Editing a helical minibinder against a bacterial cupin

The starting design was a 69-residue minibinder that lay with its second and third helices across a patch of strands and loops on its target, a bacterial cupin.

Target sequence: MEQKIVSKPWGHEVIWAVTKDYVGKILVIKAGHQLSLQFHRVKEESIYLAKGVMRYQIENDAGEMEEVLMKQGSTHHTLPNRKHRMIAVEDCEVFEVSTPHLEDVVRLEDSYGRGPGTGAAQ

Starting binder: RETFKDMSPAEKAERKEVIREGQKKLKSAKGKLRRRMEIILEFLLSVDEDTDADDVRLAVNLLKRLIKQ

Backbone model:
């Protein structure tokens, strides 16, 4: 599989691996930008912050939104159905590995006018 | 200021475009700096007894750097 670059209002994604069992991506997020507030119905993922600092908002086991400040080397394991959002304080590079559910995004809030919806758009 | 009144229509149009581009660029830079500071401030305002103290220290240091720019 060749690398696929997907433009986003907050930066871009690099999809560098897609198999029947997993997907590997890099999220390149510009300072001051953010992803949508979203969750996945079945997609399970882990992230590794390779560069930058970001606020990571995540729904906990009690259904309450929490927030951590992720920095270089920070990781997070995000289960299905957990609301989450990445907000870049600095330019960020986020390495993501996940189950192969590329279209599994339910977007709840968006800062760029894309509106709520389902599909591939983070 | 009255210098704009003495220009030809073409000169006025060109000057307006230059001014608009400069103001847009300045607003964008100020907007970006303000957004980054707001992002950090929002985190600091949400701090509670469960927040990692190292995260608070990092956020304060980042904000201090941005203020000095």
């Amino acid at each position: 599989m060749e690398q696929k670059i997907v433009s986003k209002p907050w930066g871009h994604e690099v999809i560098w691996a897609v198999t029947k069992d997993y997907v590997g991506k890099i999220l390149v997020i510009k300072a001051g930008h953010q992803l949508s507030l979203q969750f996945h119905r079945v997609k399970e993922e882990s992230i590794y912050l390779a560069k930058g600092v970001m606020r990571y908002q995540i729904e906990n086991d009690a259904g309450e939104m929490e927030e951590v400040l992720m920095k270089q080397g920070s990781t997070h394991h995000t289960l299905p159905n957990r609301k989450h959002r990445m907000i870049a304080v600095e330019d960020c590079e986020v390495f993501e590995v996940s189950t192969p559910h590329l279209e599994d995004v339910v977007r709840l809030e968006d800062s760029y006018g894309r509106g709520p919806g389902t599909g591939a758009a983070q | 200021r009255e210098t704009f009144k003495d220009m030809s229509p073409a000169e006025k149009a060109e000057r307006k475009e230059v001014i608009r581009e400069g103001q847009k660029k300045l607003k964008s830079a100020k907007g970006k700096l303000r957004r980054r500071m707001e992002i950090i401030l929002e985190f600091l305002l949400s701090v509670d007894e469960d927040t990692d103290a190292d995260d608070v220290r990092l956020a304060v240091n980042l904000l201090k750097r941005l203020i000095k720019q």

From helix 2, R35 and R36 reached the target's loops around G32 and V89, while I39, E42 and F43 gathered around target R55. Helix 3 set L58 and L62 against target V53, flanked by polar contacts from D55 and R65. All structures here, and every gain, loss or tie, were computed rather than measured. Each variant was made from the working design, meaning the best one up to that point.

The first variant combined E42A and L62M. E42 had formed a salt bridge with target R55, and L62 had rested on target V53. Under these edits, predicted binding was worse. No reliable placement emerged for the binder, so there were no new contacts to read. Removing the charge pair was a plausible cause, but the methionine could have contributed.

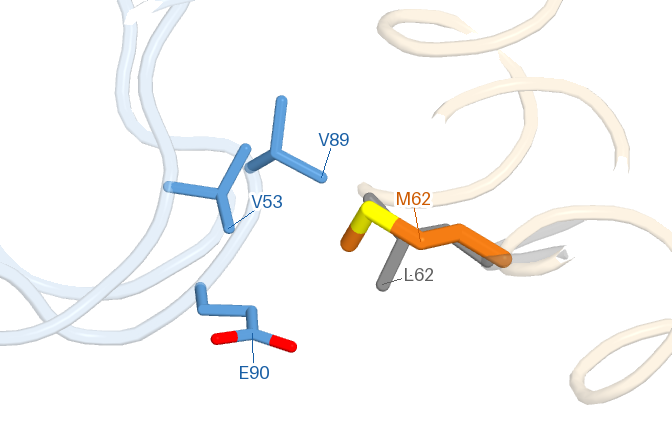
L62M near target V53, V89 and E90, with the old side chain gray, the new one orange and target residues blue. These views use one predicted model apiece and draw its polar contacts as dashes; the text counts only contacts that most of the models share.

S28K changed a helix 1 serine that had no lasting contact with the target. It yielded a binder predicted to grip far more firmly, and became the working design. The lysine made no lasting contact either. Elsewhere, I40 settled against target L69 and E42 against target R55, while L58 left target V53. These small shifts did not explain so large a gain.

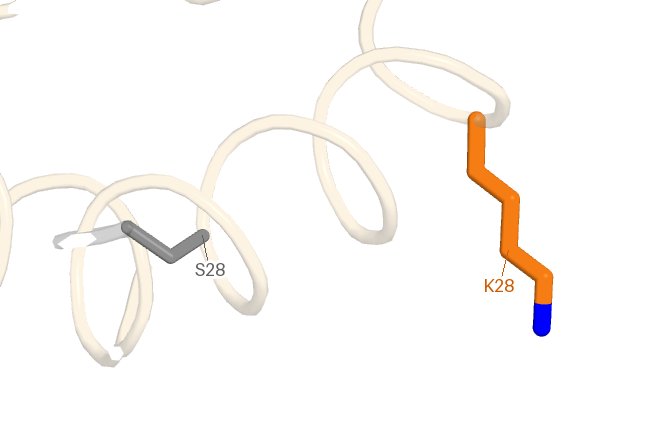
S28K, with the old binder laid onto the new pose and no target residue close enough to draw.

Next came L41I with F43Y. L41 had not engaged the target, whereas F43 had lain against target R55, E67 and L69. Following these edits, the binder was expected to bind more strongly, and both were kept. Y43 had the same three partners, I41 had none, and I40 lost target L69. A ring with a hydroxyl may suit this partly charged surface, though neither edit was tested alone.

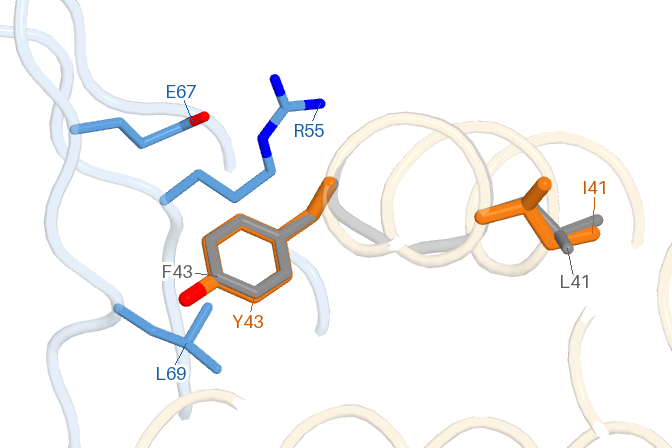
F43Y and L41I, with target R55, E67 and L69.

R65K replaced the helix 3 arginine that paired with target E90. Under this edit, modelled binding was essentially unaffected, and the arginine stayed. The lysine held no steady contact, suggesting that this salt bridge contributed little.

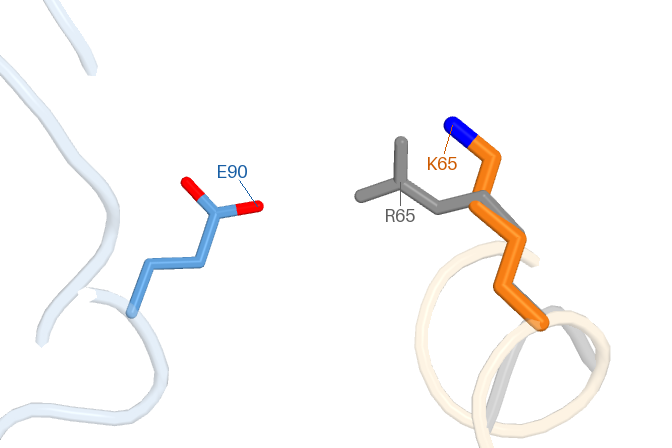
R65K beside target E90.

R35T and R36I replaced neighboring arginines in helix 2. R35 had hydrogen-bonded to target Q34 and the backbone of target G32, while R36 had touched target A31 and bonded to the backbone of target V89. The pair yielded a much weaker predicted grip, with no dependable pose. Short, branched side chains probably could not reach those loops as the arginines had, although the loss could not be divided between the edits.

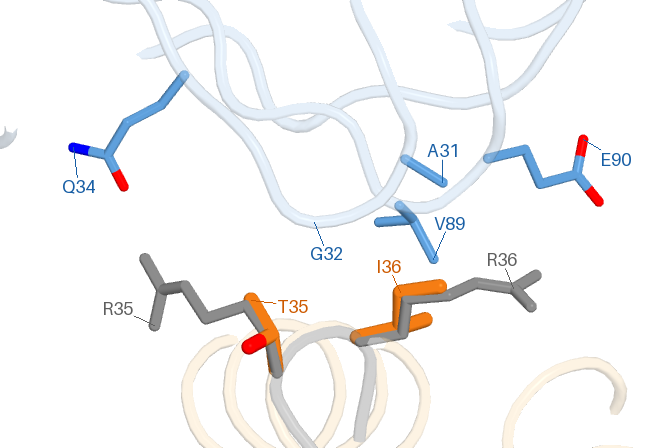
R35T and R36I laid onto the earlier design's pose, with target A31, G32, Q34, V89 and E90.

I39V came with L62Y. I39 had nestled against target G32, R55 and I87, and L62 against target V53. Following the change, computed binding was far weaker. V39 kept those partners and added target V89, while Y62 traded target V53 for V89 and E90, hydrogen-bonding to the latter. R36 lost its bond to the target backbone. The added contacts apparently did not make up for the disturbed ones.

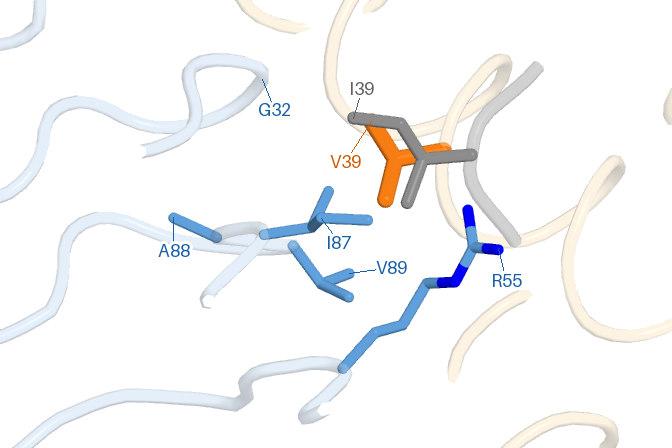
I39V among target G32, R55, I87, A88 and V89.

A59V and L62I both lay in helix 3, where A59 had grazed target L69 and L62 had covered target V53. Under these edits, predicted binding was worse. V59 pressed on target L69 and I62 moved to target V89, but Y43 lost target E67, I39 stopped packing against target R55, and D55 lost its hydrogen bond to the backbone of target L69. Two beta-branched residues may have nudged the helices out of position.

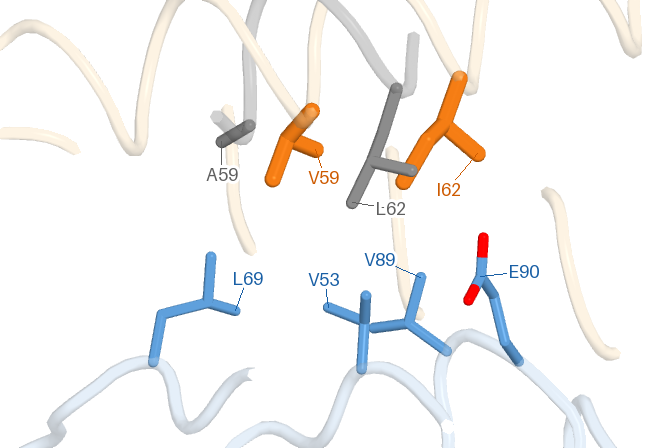
A59V and L62I, with target V53, L69, V89 and E90.

P9E changed a helix 1 proline away from the interface. It yielded a binder expected to grip about as firmly as the working design, and was not adopted. The glutamate likewise found no partner on the target.

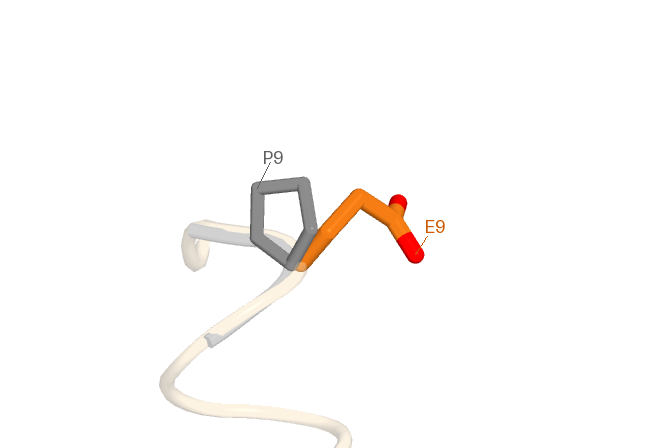
P9E, with no target residue near enough to draw.

E42Q and L58M altered the binder's salt bridge to target R55 and a leucine that, in the working design, touched target V53, L69 and K71. Following these edits, the binder was predicted to bind more weakly. Q42 kept only a hydrogen bond to target R55, and M58 lost target V53. Either the missing charge or the poorer hydrophobic fit could have been responsible.

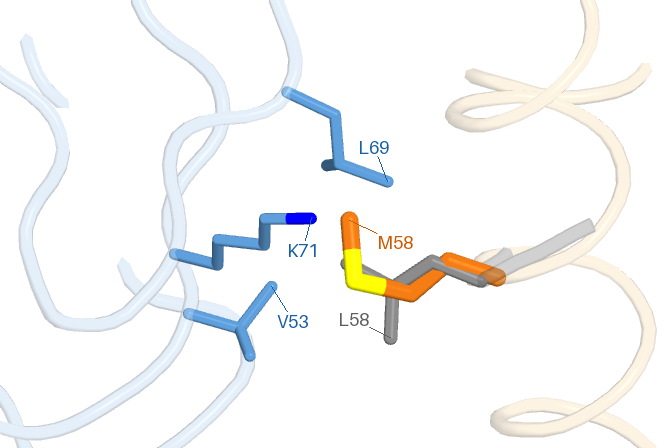
L58M beside target V53, L69 and K71.

K32F and A59L put hydrophobic bulk where the binder had only brushed target A31 and L69, respectively. Under this pair, modelled binding was worse. F32 met target H33 and L59 met target L69, yet I39, Y43 and D55 lost the same contacts as in the variant carrying A59V. The repetition suggested that a larger residue at 59 acted as a wedge.

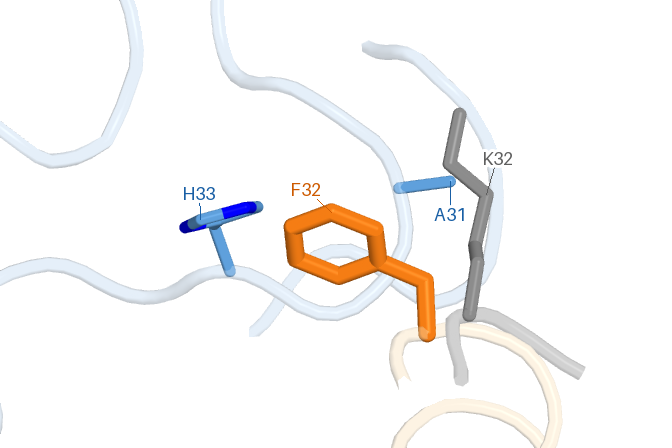
K32F near target A31 and H33.

D48N removed a charge from a binder loop position with no steady target contact. It yielded about the same predicted grip and was not kept. The asparagine also stayed clear of the target, which probably explained the tie.

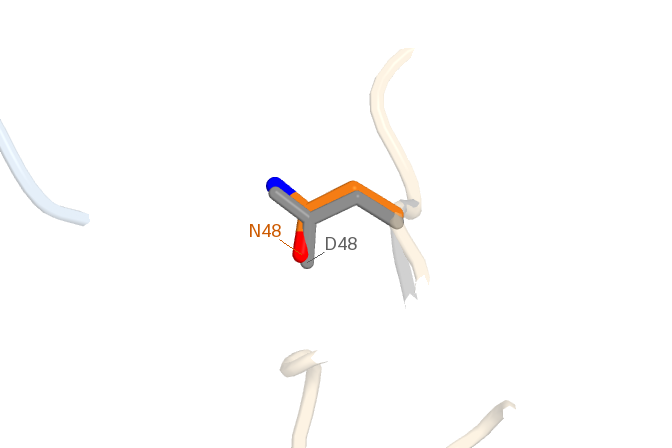
D48N, with no target residue within drawing range.

I39V was then paired with R65H, changing the isoleucine against target G32, R55 and I87 and the arginine bridging to target E90. Following these edits, computed binding was weaker. V39 kept its backbone hydrogen bond to target R55 but exchanged packing there for target V89, and H65 made no stable contact. Since R65K had shed the same bridge harmlessly, the smaller residue at 39 was the likelier cause.

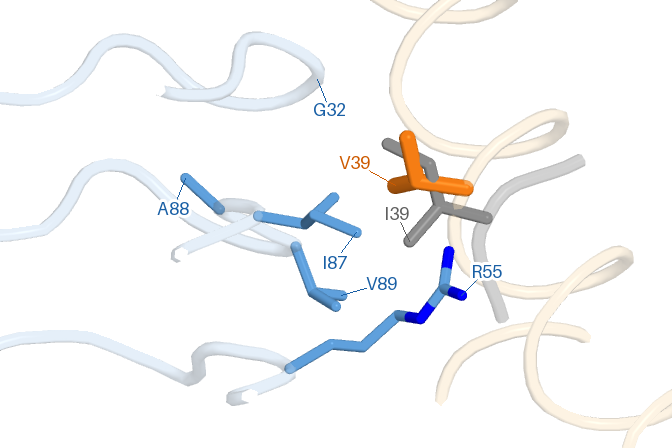
I39V, with target G32, R55, I87, A88 and V89.

S46T accompanied L62M. S46 had skimmed target E67, and L62 had leaned on target V53. Under these edits, binding was predicted to be worse. T46 still only skimmed its neighbor, while M62 spread over target V53, V89 and E90, and binder K32 and D55 gained salt bridges to target D91 and K71. The contacts offered no clear reason for the decline.

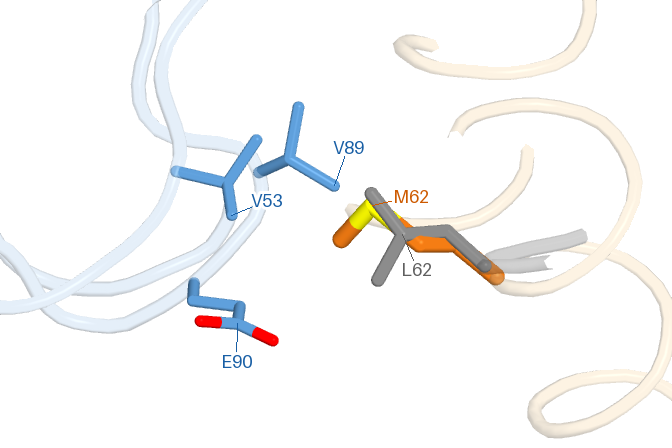
L62M against target V53, V89 and E90.

Another variant joined P9E, away from the target, with I39F, at the position touching target G32, R55 and I87. It yielded a firmer predicted grip, and both edits were carried forward. F39 lay against target G32, H33, I87 and A88, keeping its backbone hydrogen bond to target R55. D55 swapped its bond to the target backbone for a salt bridge with target K71. Because P9E alone had been neutral, the gain probably came from the ring filling this site more fully.

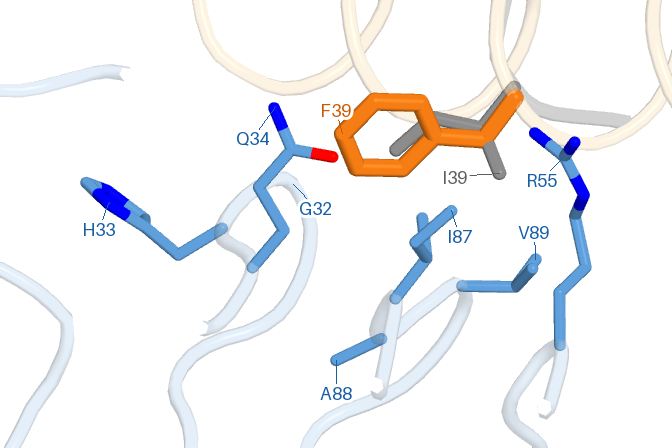
I39F among target G32, H33, Q34, R55, I87, A88 and V89.

D48N and R65K were then combined, changing the binder's free loop aspartate and its partner for target E90. Following these edits, the binder was expected to bind about as strongly as before, and neither was retained. Neither new residue held a contact, again suggesting a dispensable bridge.

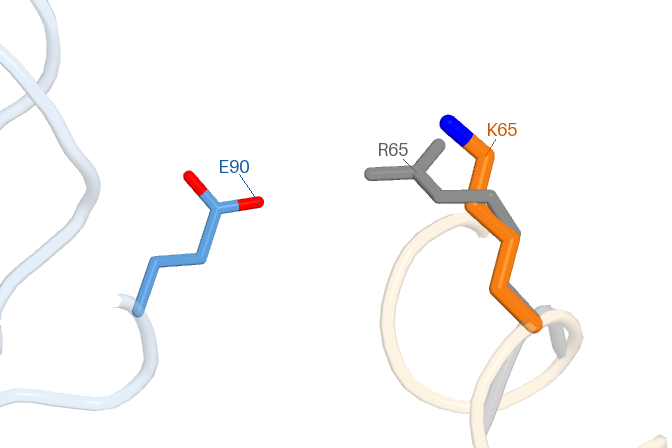
R65K near target E90.

R35A and E42A trimmed the arginine bonded to the backbone of target G32 and the glutamate paired with target R55. Under these edits, modelled binding was far worse. A35 still touched target G32 without the hydrogen bond, and A42 hardly reached target R55. F39 also lost target A88, and L58 lost target V53. Removing two polar anchors together probably loosened the surrounding packing.

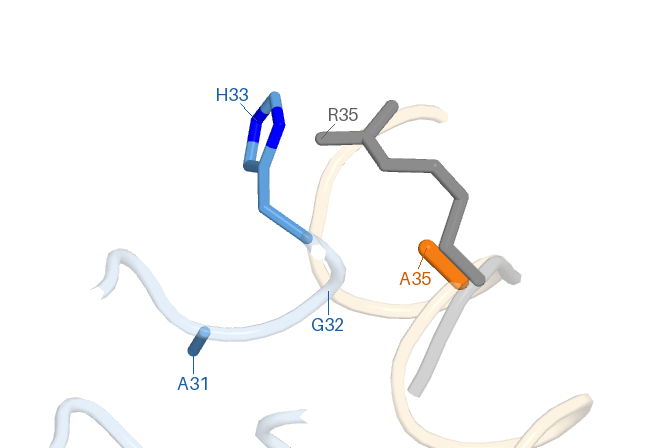
R35A beside target A31, G32 and H33.

S46G removed the helix 2 side chain that lightly touched target E67. It yielded a binder predicted to hold about as firmly, so the serine stayed. The glycine made no steady contact, implying that the light touch had mattered little.

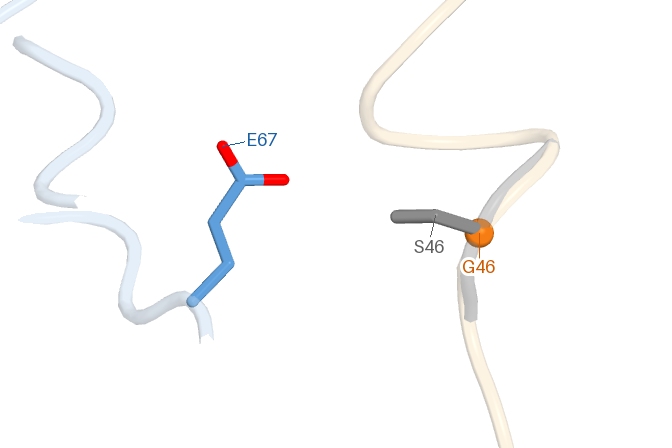
S46G near target E67.

K32Y and F39V changed a lysine resting on target A31 and the ring lying against target G32, H33, I87 and A88. Following these edits, computed binding was far weaker. Y32 touched target A31 and D91, while V39 gave up target H33 and A88 for R55 and V89. R36 lost its bond to the target backbone, D55 its salt bridge, and L58 its contact with target V53. This fitted a need for bulk at 39, though the tyrosine may have shared the blame.

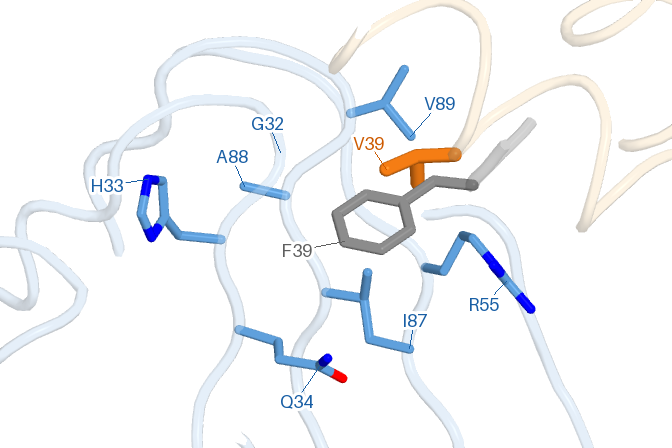
F39V among target G32, H33, Q34, R55, I87, A88 and V89.

The best design overall carried P9E, S28K, I39F, L41I and F43Y. It had a confidently modelled interface and was predicted to bind far better than the start.

Final binder: RETFKDMSEAEKAERKEVIREGQKKLKKAKGKLRRRMEFIIEYLLSVDEDTDADDVRLAVNLLKRLIKQ

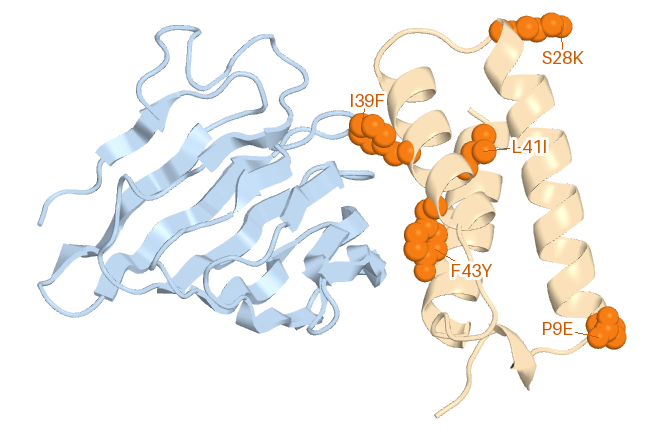
The final complex, with the target pale blue, the binder pale orange and side chains that differ from the start as orange spheres.

For this cupin, the predictions favored an interface centered on binder helix 2: a large aromatic at 39 against target G32, H33, I87 and A88, a glutamate at 42 facing target R55, and arginines at 35 and 36 reaching the target's loop backbone. They also favored tyrosine at 43, tested only alongside isoleucine at 41, and lysine at 28, for reasons the contacts left open.

On helix 3, they favored leucines at 58 and 62 over target V53 and a small alanine at 59, while the salt bridge from 65 appeared optional. The changes to avoid, all inferred from paired edits, were valine at 39, shortening the helix 2 arginines, neutralizing 42, enlarging 59, putting an aromatic at 32 and replacing either leucine, even when the substitute touched more of the target.